The starting design is a 122-residue nanobody set against the helices and loops of a core-binding (CB) domain-containing protein from Actinomycetes. All structures and binding effects here are computational predictions, not experimental measurements.

Target: MTEPQREQLAEAQAELLRALLAGGPTPSGFDPERLRVEADALLAKRRRVVAMLEPDARAELDDDFVQLFNEYARTNPRQVGTRAREDAAGFVEWARGQGRLERPRTRWWTFRRATGNGR

Starting binder: QVQLVESGGGMVQPGGSLRLSCAASGFTFDDYIDSWVRRAPGKGPEWVSTILSDTGITYYADSVKGRFTISRDNAKNTLYLQMNSLKPEDTALYYCARVSYDEDSGDIYNHWGQGTQVTVSS

Computed backbone of the complex, before any changes:
């Protein structure tokens, strides 16, 4: 089977995968409640992997992690063929852009004070 | 090194039944989304059915609901499609597909078989 043929087959499946993995709309003819339950389970799995890959961000966000990750995931769908380390890095940068996560250089503030050049 | 191999296709009269199999090998993950997709002559591909590995929840296209049943045997690492009350419009090349989730890396892969032919005619 050629790569273009494989891509066409993947597109036929894509609406369901988008709903399950990427927060997309429920496809016509599906039970939306059952699909939502499974999509939530897959989102929880995605979230657990990101927590494992970015333990410092997870710890800093603490009780806010689940809510913020779910917000990120709604606007940043996971694509088949992508790597979870990129997803985790994307979440961290998104959270920093939201002002919800400090840059990894909290020690940077210590740097600035320590340089002592009168600034 | 990973492989999906479909079998069980053939020629059958309208109203008949077939069971398709998809033998999976070389996969090291337990979490996957398995689907059947078909391509009829002169038409684009059509999603048929999906089963989720972690919950066993199944989904069907409206065109096959009540007639087709997707199932999985984890011990044999094999996906099935039981097709009953077959119609001429079910004539197609049937593919199995697996989206696998690597829990260690979190990466997502999509794999396809080569297809098995189902022909429903008098």
């Amino acid at each position: 089977m050629t790569e273009p043929q494989r891509e066409q087959l993947a597109e036929a499946q894509a609406e369901l995968l988008r709903a399950l993995l990427a927060g997309g709309p429920t496809p016509s003819g599906f039970d939306p409640e059952r699909l939502r339950v499974e999509a939530d389970a897959l989102l929880a799995k995605r979230r657990r992997v990101v927590a494992m890959l970015e333990p410092d961000a997870r710890a800093e966000l603490d009780d806010d992690f689940v809510q913020l990750f779910n917000e990120y995931a709604r606007t940043n769908p996971r694509q088949v063929g992508t790597r979870a380390r990129e997803d985790a890095a994307g979440f961290v940068e998104w959270a920093r852009g939201q002002g919800r996560l400090e840059r990894p250089r909290t020690r940077w503030w210590t740097f600035r004070r320590a340089t002592g050049n009168g600034r | 090194q990973v492989q999906l191999v479909e079998s069980g296709g053939g020629m059958v009269q309208p109203g008949g039944s077939l069971r398709l199999s998809c033998a999976a090998s070389g996969f090291t993950f337990d979490d996957y989304i398995d689907s059947w997709v078909r391509r009829a002559p002169g038409k684009g591909p059509e999603w048929v059915s999906t089963i989720l590995s972690d919950t066993g929840i199944t989904y069907y296209a409206d065109s096959v609901k009540g007639r087709f049943t997707i199932s999985r045997d984890n011990a044999k690492n094999t996906l099935y499609l039981q097709m009953n009350s077959l119609k001429p419009e079910d004539t197609a090349l049937y593919y199995c597909a697996r989206v696998s989730y690597d829990e260690d890396s979190g990466d997502i892969y999509n794999h396809w078989g080569q297809g098995t032919q189902v022909t429903v005619s008098s």

Numbering runs sequentially along each chain, without an antibody scheme. The binder's framework lies along the target's first helix, CDR1 reaches target K45, CDR2 sits against target E38, and CDR3 follows the target loop from R78 to R83. Each variant is built on and compared with the best design so far, called the template.

## I57K and V99Q

Problem: Do I57K and V99Q make the binder bind better?

Solution: No, predicted binding is worse. In the template, I57 grazes target R34 and E38, while V99 rests on target L17. Both become polar, which may cost hydrophobic contact, but the variant has no reliable pose to confirm this.

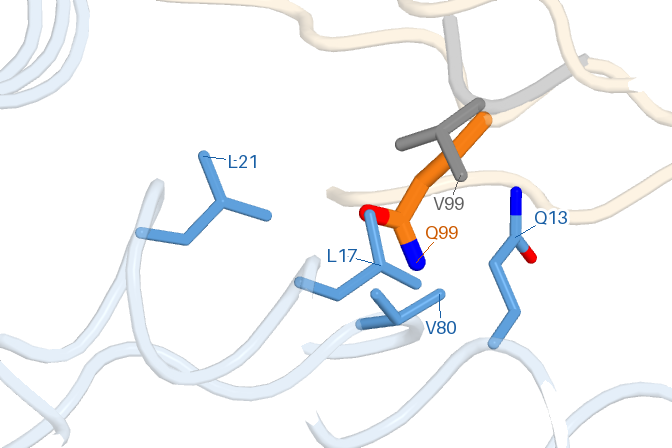
V99Q overlaid on the template's pose, with the old side chain gray, the new one orange, and target Q13, L17, L21 and V80 blue. Each close-up shows one of several predicted models, with close polar atoms joined by dashes; the text goes by what most predictions agree on, which may be fewer bonds.

## E103M and I108Y

Problem: Do E103M and I108Y improve the fit at the interface?

Solution: No, modelled binding is about the same. M103 settles against target K45. Y108 adds target L21 to its contacts but loses the backbone hydrogen bond to target T82, so gains and losses may cancel.

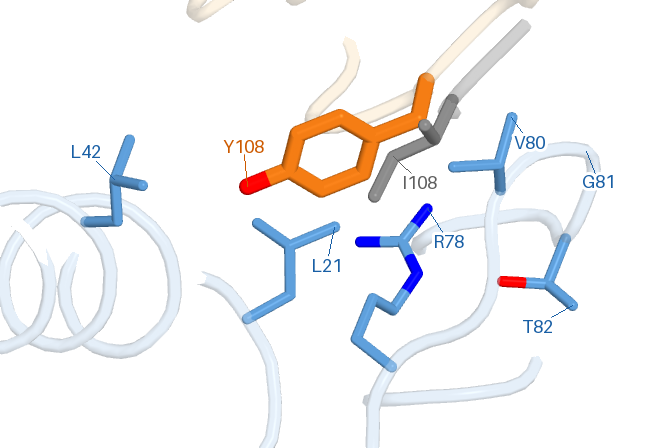
I108Y beside target L21, R78, V80, G81 and T82.

## Y101I

Problem: Is Y101I expected to increase affinity?

Solution: No, little change is expected. Isoleucine keeps this CDR3 position against target K45 and adds target L42, while binder T55 loses its hydrogen bond to target E38.

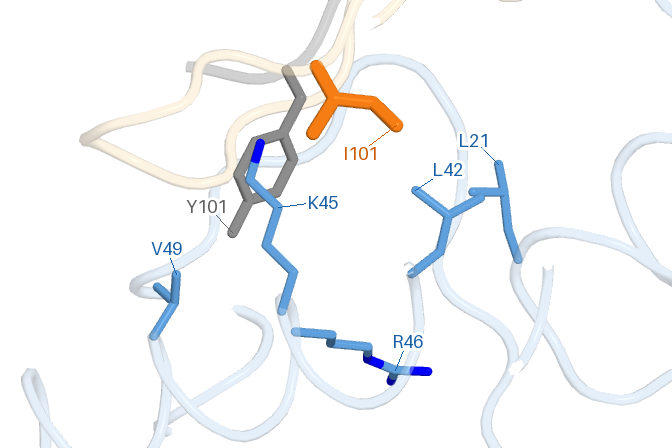
Y101I near target L21, L42 and K45.

## L52I

Problem: What is the expected effect of L52I on binding?

Solution: Essentially none. Both isomers lie against target E38, suggesting that this CDR2 site tolerates different branching at the same size.

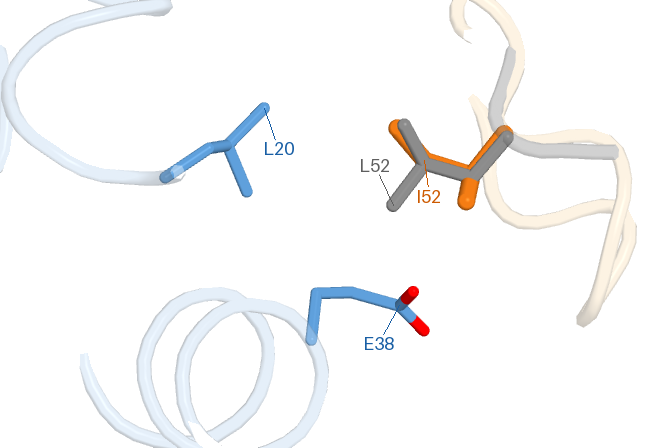
L52I with target L20 and E38.

## I108Q

Problem: Does I108Q tighten binding?

Solution: No, predicted binding weakens. I108 leans on target R78 and V80 while its backbone pairs with target G81 and T82. The variant cannot be placed confidently, but a polar amide plausibly suits this spot less than isoleucine or tyrosine's ring.

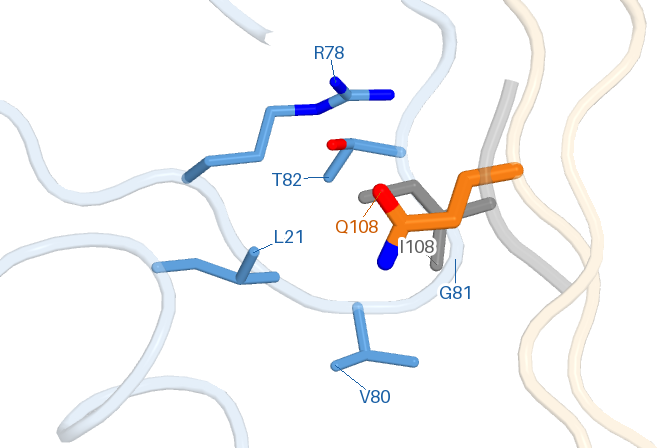
I108Q beside target L21, R78 and V80.

## Y101R and G106P

Problem: Do Y101R and G106P improve complementarity?

Solution: No, computed binding worsens, and the pose is uncertain. Arginine brings positive charge where Y101 meets target K45, and proline constrains a backbone that hydrogen-bonds to target R78 in the template. Either could be responsible.

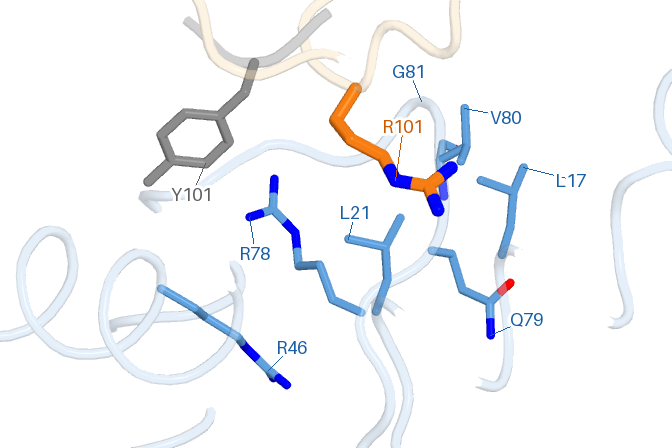
Y101R overlaid on the template's pose, near target L21, R46 and R78.

## E103W

Problem: Should E103W raise affinity?

Solution: No, predicted affinity holds roughly level. E103 only brushes target V49 and M52, whereas tryptophan lies against target K45. As with methionine, the new contact brings no evident benefit.

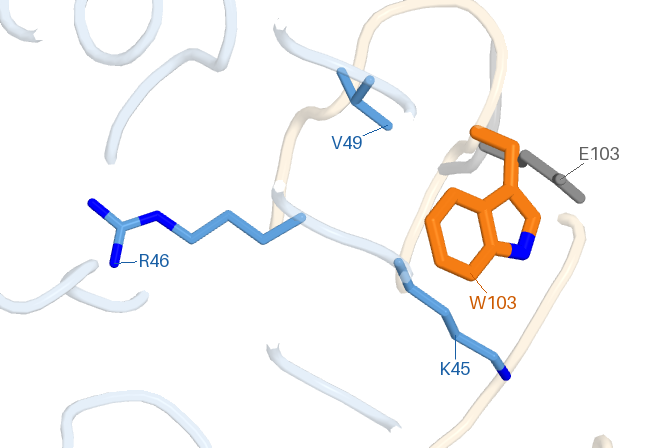
E103W with target K45, R46 and V49.

## D31L and N110L

Problem: How are D31L and N110L expected to affect binding?

Solution: They are expected to diminish it. Leucine cannot keep binder D31's salt bridge to target K45, while N110 has only glancing contact with target A10, Q13 and V80. With two mutations and no dependable pose, the cause stays open.

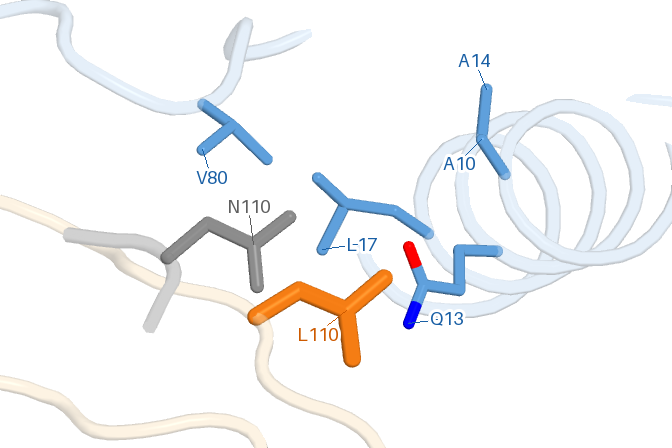
N110L among target A10, Q13, A14 and V80.

## D31I

Problem: Does D31I make the binder hold the target better?

Solution: Yes, predicted binding rises greatly, and this becomes the template. I31 trades the salt bridge for packing against target L42 and K45, whose long hydrocarbon stem can accommodate a nonpolar neighbor.

The pose also shifts: binder I33 gains target L16 and binder V37 gains target L9, while contacts including binder G106's bond to target R78 disappear. The benefit may owe as much to this reseating as to the local packing.

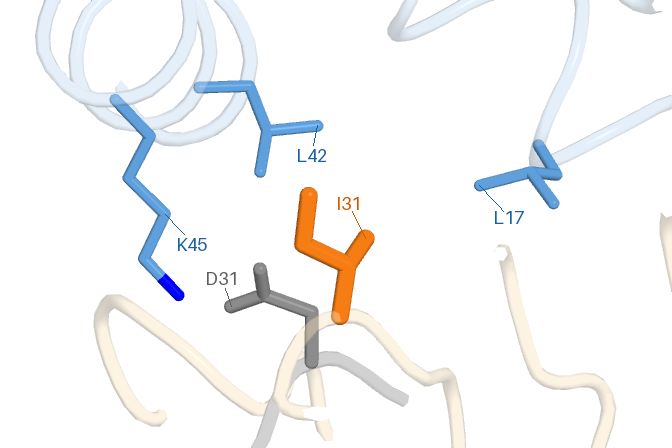
D31I near target L17, L42 and K45, with the old binder overlaid on the new pose.

## L52W

Problem: Does L52W improve the fit to the target?

Solution: No, modelled binding is far worse. Tryptophan keeps leucine's contact with target E38, hydrogen-bonds to it and reaches target L20 and L42. Those additions do not explain the drop. Its bulk may disturb CDR2, since binder D54 loses its backbone bond to target E38.

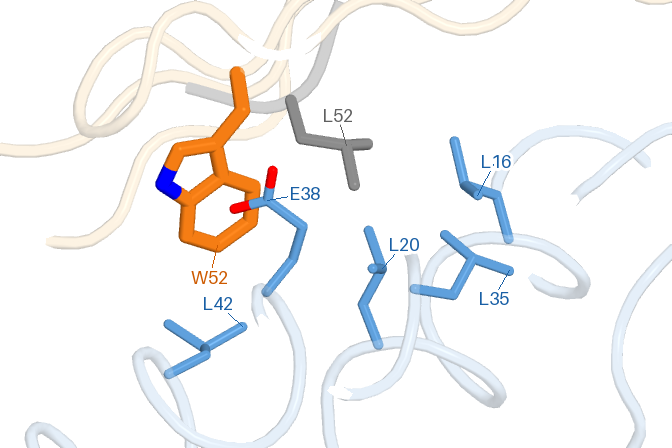
L52W among target L20, L35, E38 and L42.

## I31L and G106A

Problem: Are I31L and G106A expected to increase affinity?

Solution: No, a large decrease is expected. L31 keeps target L42 but loses target K45. A106 touches target R78 but lacks glycine's backbone bond to target G81. Isoleucine's shape, glycine's flexibility or both may matter.

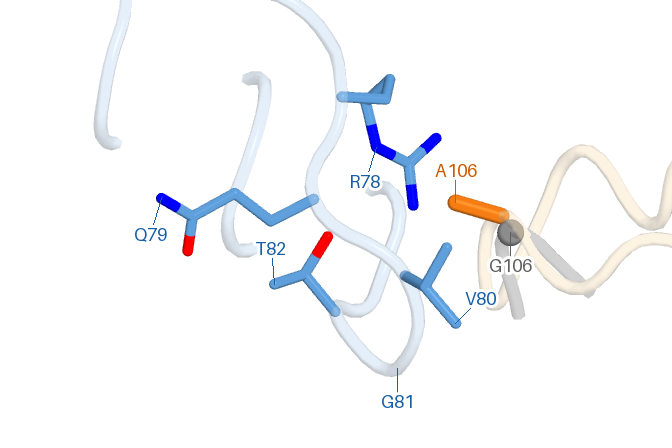
G106A against the target loop from R78 to T82.

## T55N

Problem: What should T55N do to binding?

Solution: It is expected to weaken it sharply. T55 nestles against target V37 and E38, bonding to the latter through both backbone and side chain. No trustworthy pose emerges, but asparagine probably cannot reproduce threonine's compact pairing of methyl and hydroxyl.

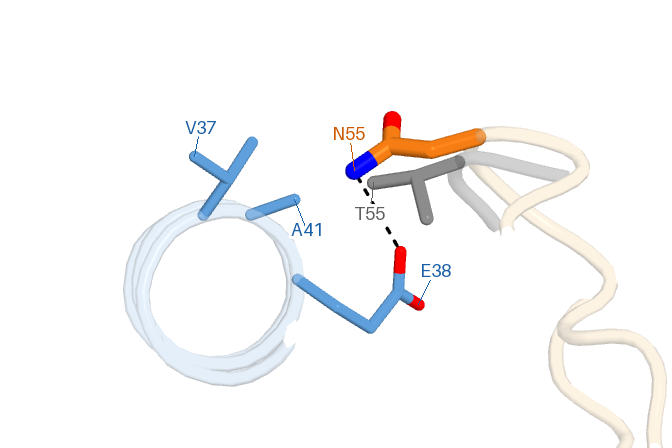
T55N with target V37, E38 and A41.

## D54L and N110H

Problem: Do D54L and N110H strengthen binding?

Solution: Yes, predicted binding goes up, and both enter the template. D54 forms a salt bridge with target K45 but sits near the negative target E38. Leucine removes that likely repulsion, keeps the backbone bond and covers target E38, A41 and L42. Binder D30 and E103 now pair with target K45.

H110 keeps target A10 and exchanges a hydrogen bond to target Q13 for contact with target A14. Neither mutation is tested alone.

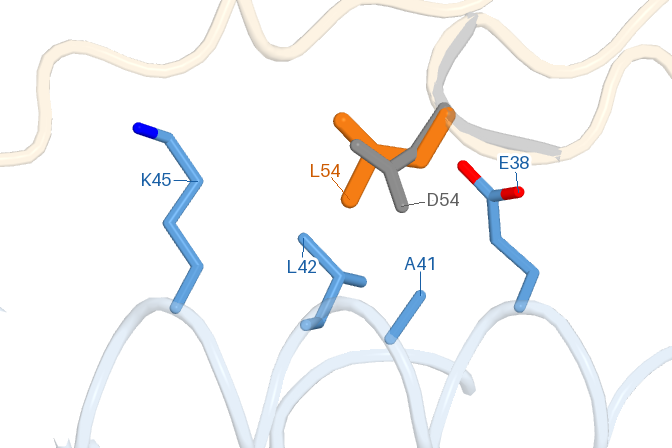
D54L beside target E38, A41, L42 and K45.

## I57L

Problem: Does I57L improve complementarity?

Solution: No, computed binding is essentially unchanged. Both side chains rest on target R34 and V37, which seem to accept either shape.

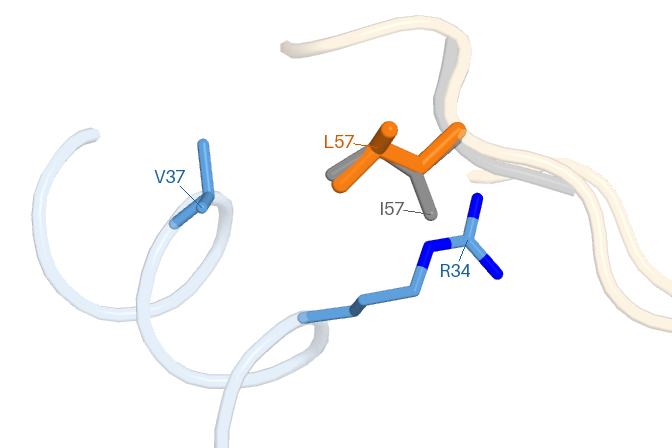
I57L with target R34 and V37.

## L54D and E103D

Problem: Should L54D and E103D increase affinity?

Solution: No, a decrease is expected. D54 regains its salt bridge but gives up leucine's packing and returns negative charge beside target E38. The shorter D103 switches its salt bridge from target K45 to target R78. This fits a preference for leucine at 54 without isolating it.

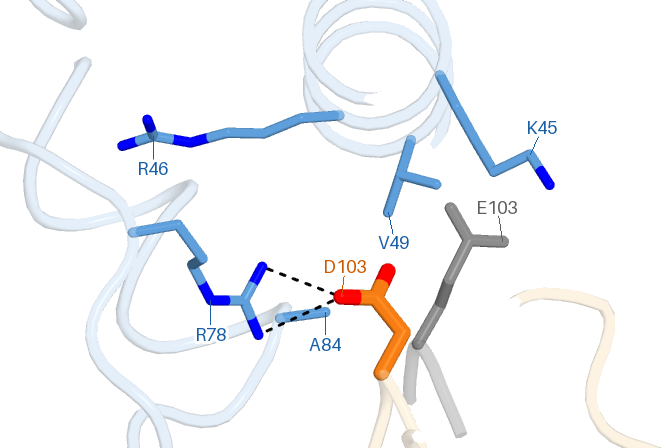
E103D near target K45, R78 and A84.

## G106T

Problem: What effect is expected from G106T?

Solution: Little or none on binding. Threonine still hydrogen-bonds to the backbone of target G81 and adds contact with target R78 and V80. Meanwhile binder Y101 loses its bond to target R78 and binder I108 leaves target V80, perhaps offsetting the gain.

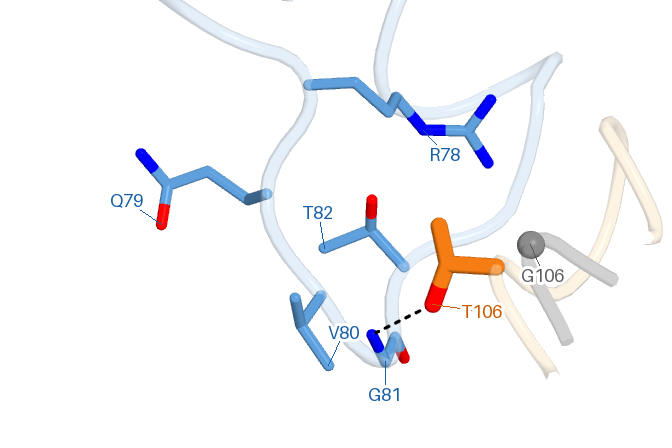
G106T beside target R78, V80 and G81.

## Y59H

Problem: Does Y59H make the binder bind better?

Solution: Yes, predicted binding improves, and the mutation is kept. Histidine retains tyrosine's contacts with target F30 and L35 and swaps target R34 for target D31. Its hydrogen bond goes to the backbone of target D31 instead of target L35. The smaller ring may fit this loop more comfortably.

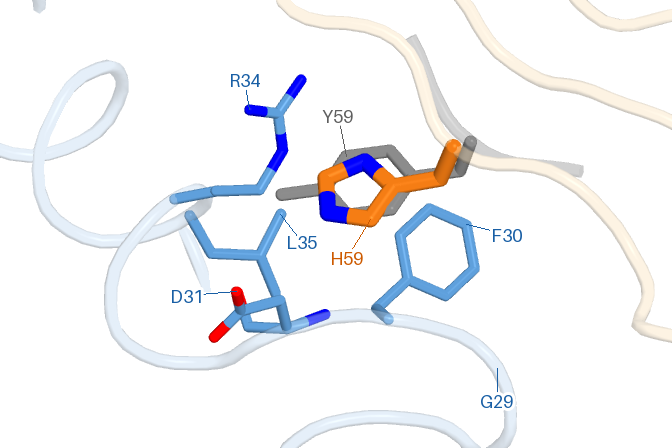
Y59H among target F30, D31, R34 and L35.

## What this target wants

The best design carries D31I, D54L, Y59H and N110H. It is predicted to bind far better than the start, with a confidently modelled interface.

Final binder: QVQLVESGGGMVQPGGSLRLSCAASGFTFDIYIDSWVRRAPGKGPEWVSTILSLTGITHYADSVKGRFTISRDNAKNTLYLQMNSLKPEDTALYYCARVSYDEDSGDIYHHWGQGTQVTVSS

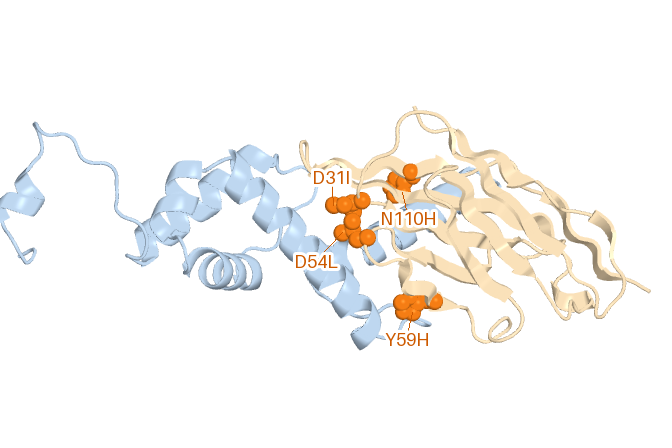
The final complex, with the target pale blue, the binder pale orange and side chains that differ from the start as orange spheres.

The predictions favor aliphatic side chains around target L42 and K45: isoleucine at binder position 31 and probably leucine at 54, with acidic D30 and E103 supplying the salt bridges. They favor a compact CDR2 against target E38, with threonine at 55 and a leucine-sized residue at 52, and histidine at 59 beside target F30.

In CDR3, they favor a hydrophobic or aromatic residue at 108 and a residue at 106 that keeps the hydrogen bond to target G81. Along the target's first helix, binder I33, V37, P45 and W112 supply nonpolar packing, and binder H110 bonds to target Q13 in the final model.

The predictions argue against tryptophan at 52, asparagine at 55, glutamine at 108 and, less certainly, aspartate at 54. Leucine at 31 appears only in weaker double mutants, so it should not be assumed to stand in for isoleucine.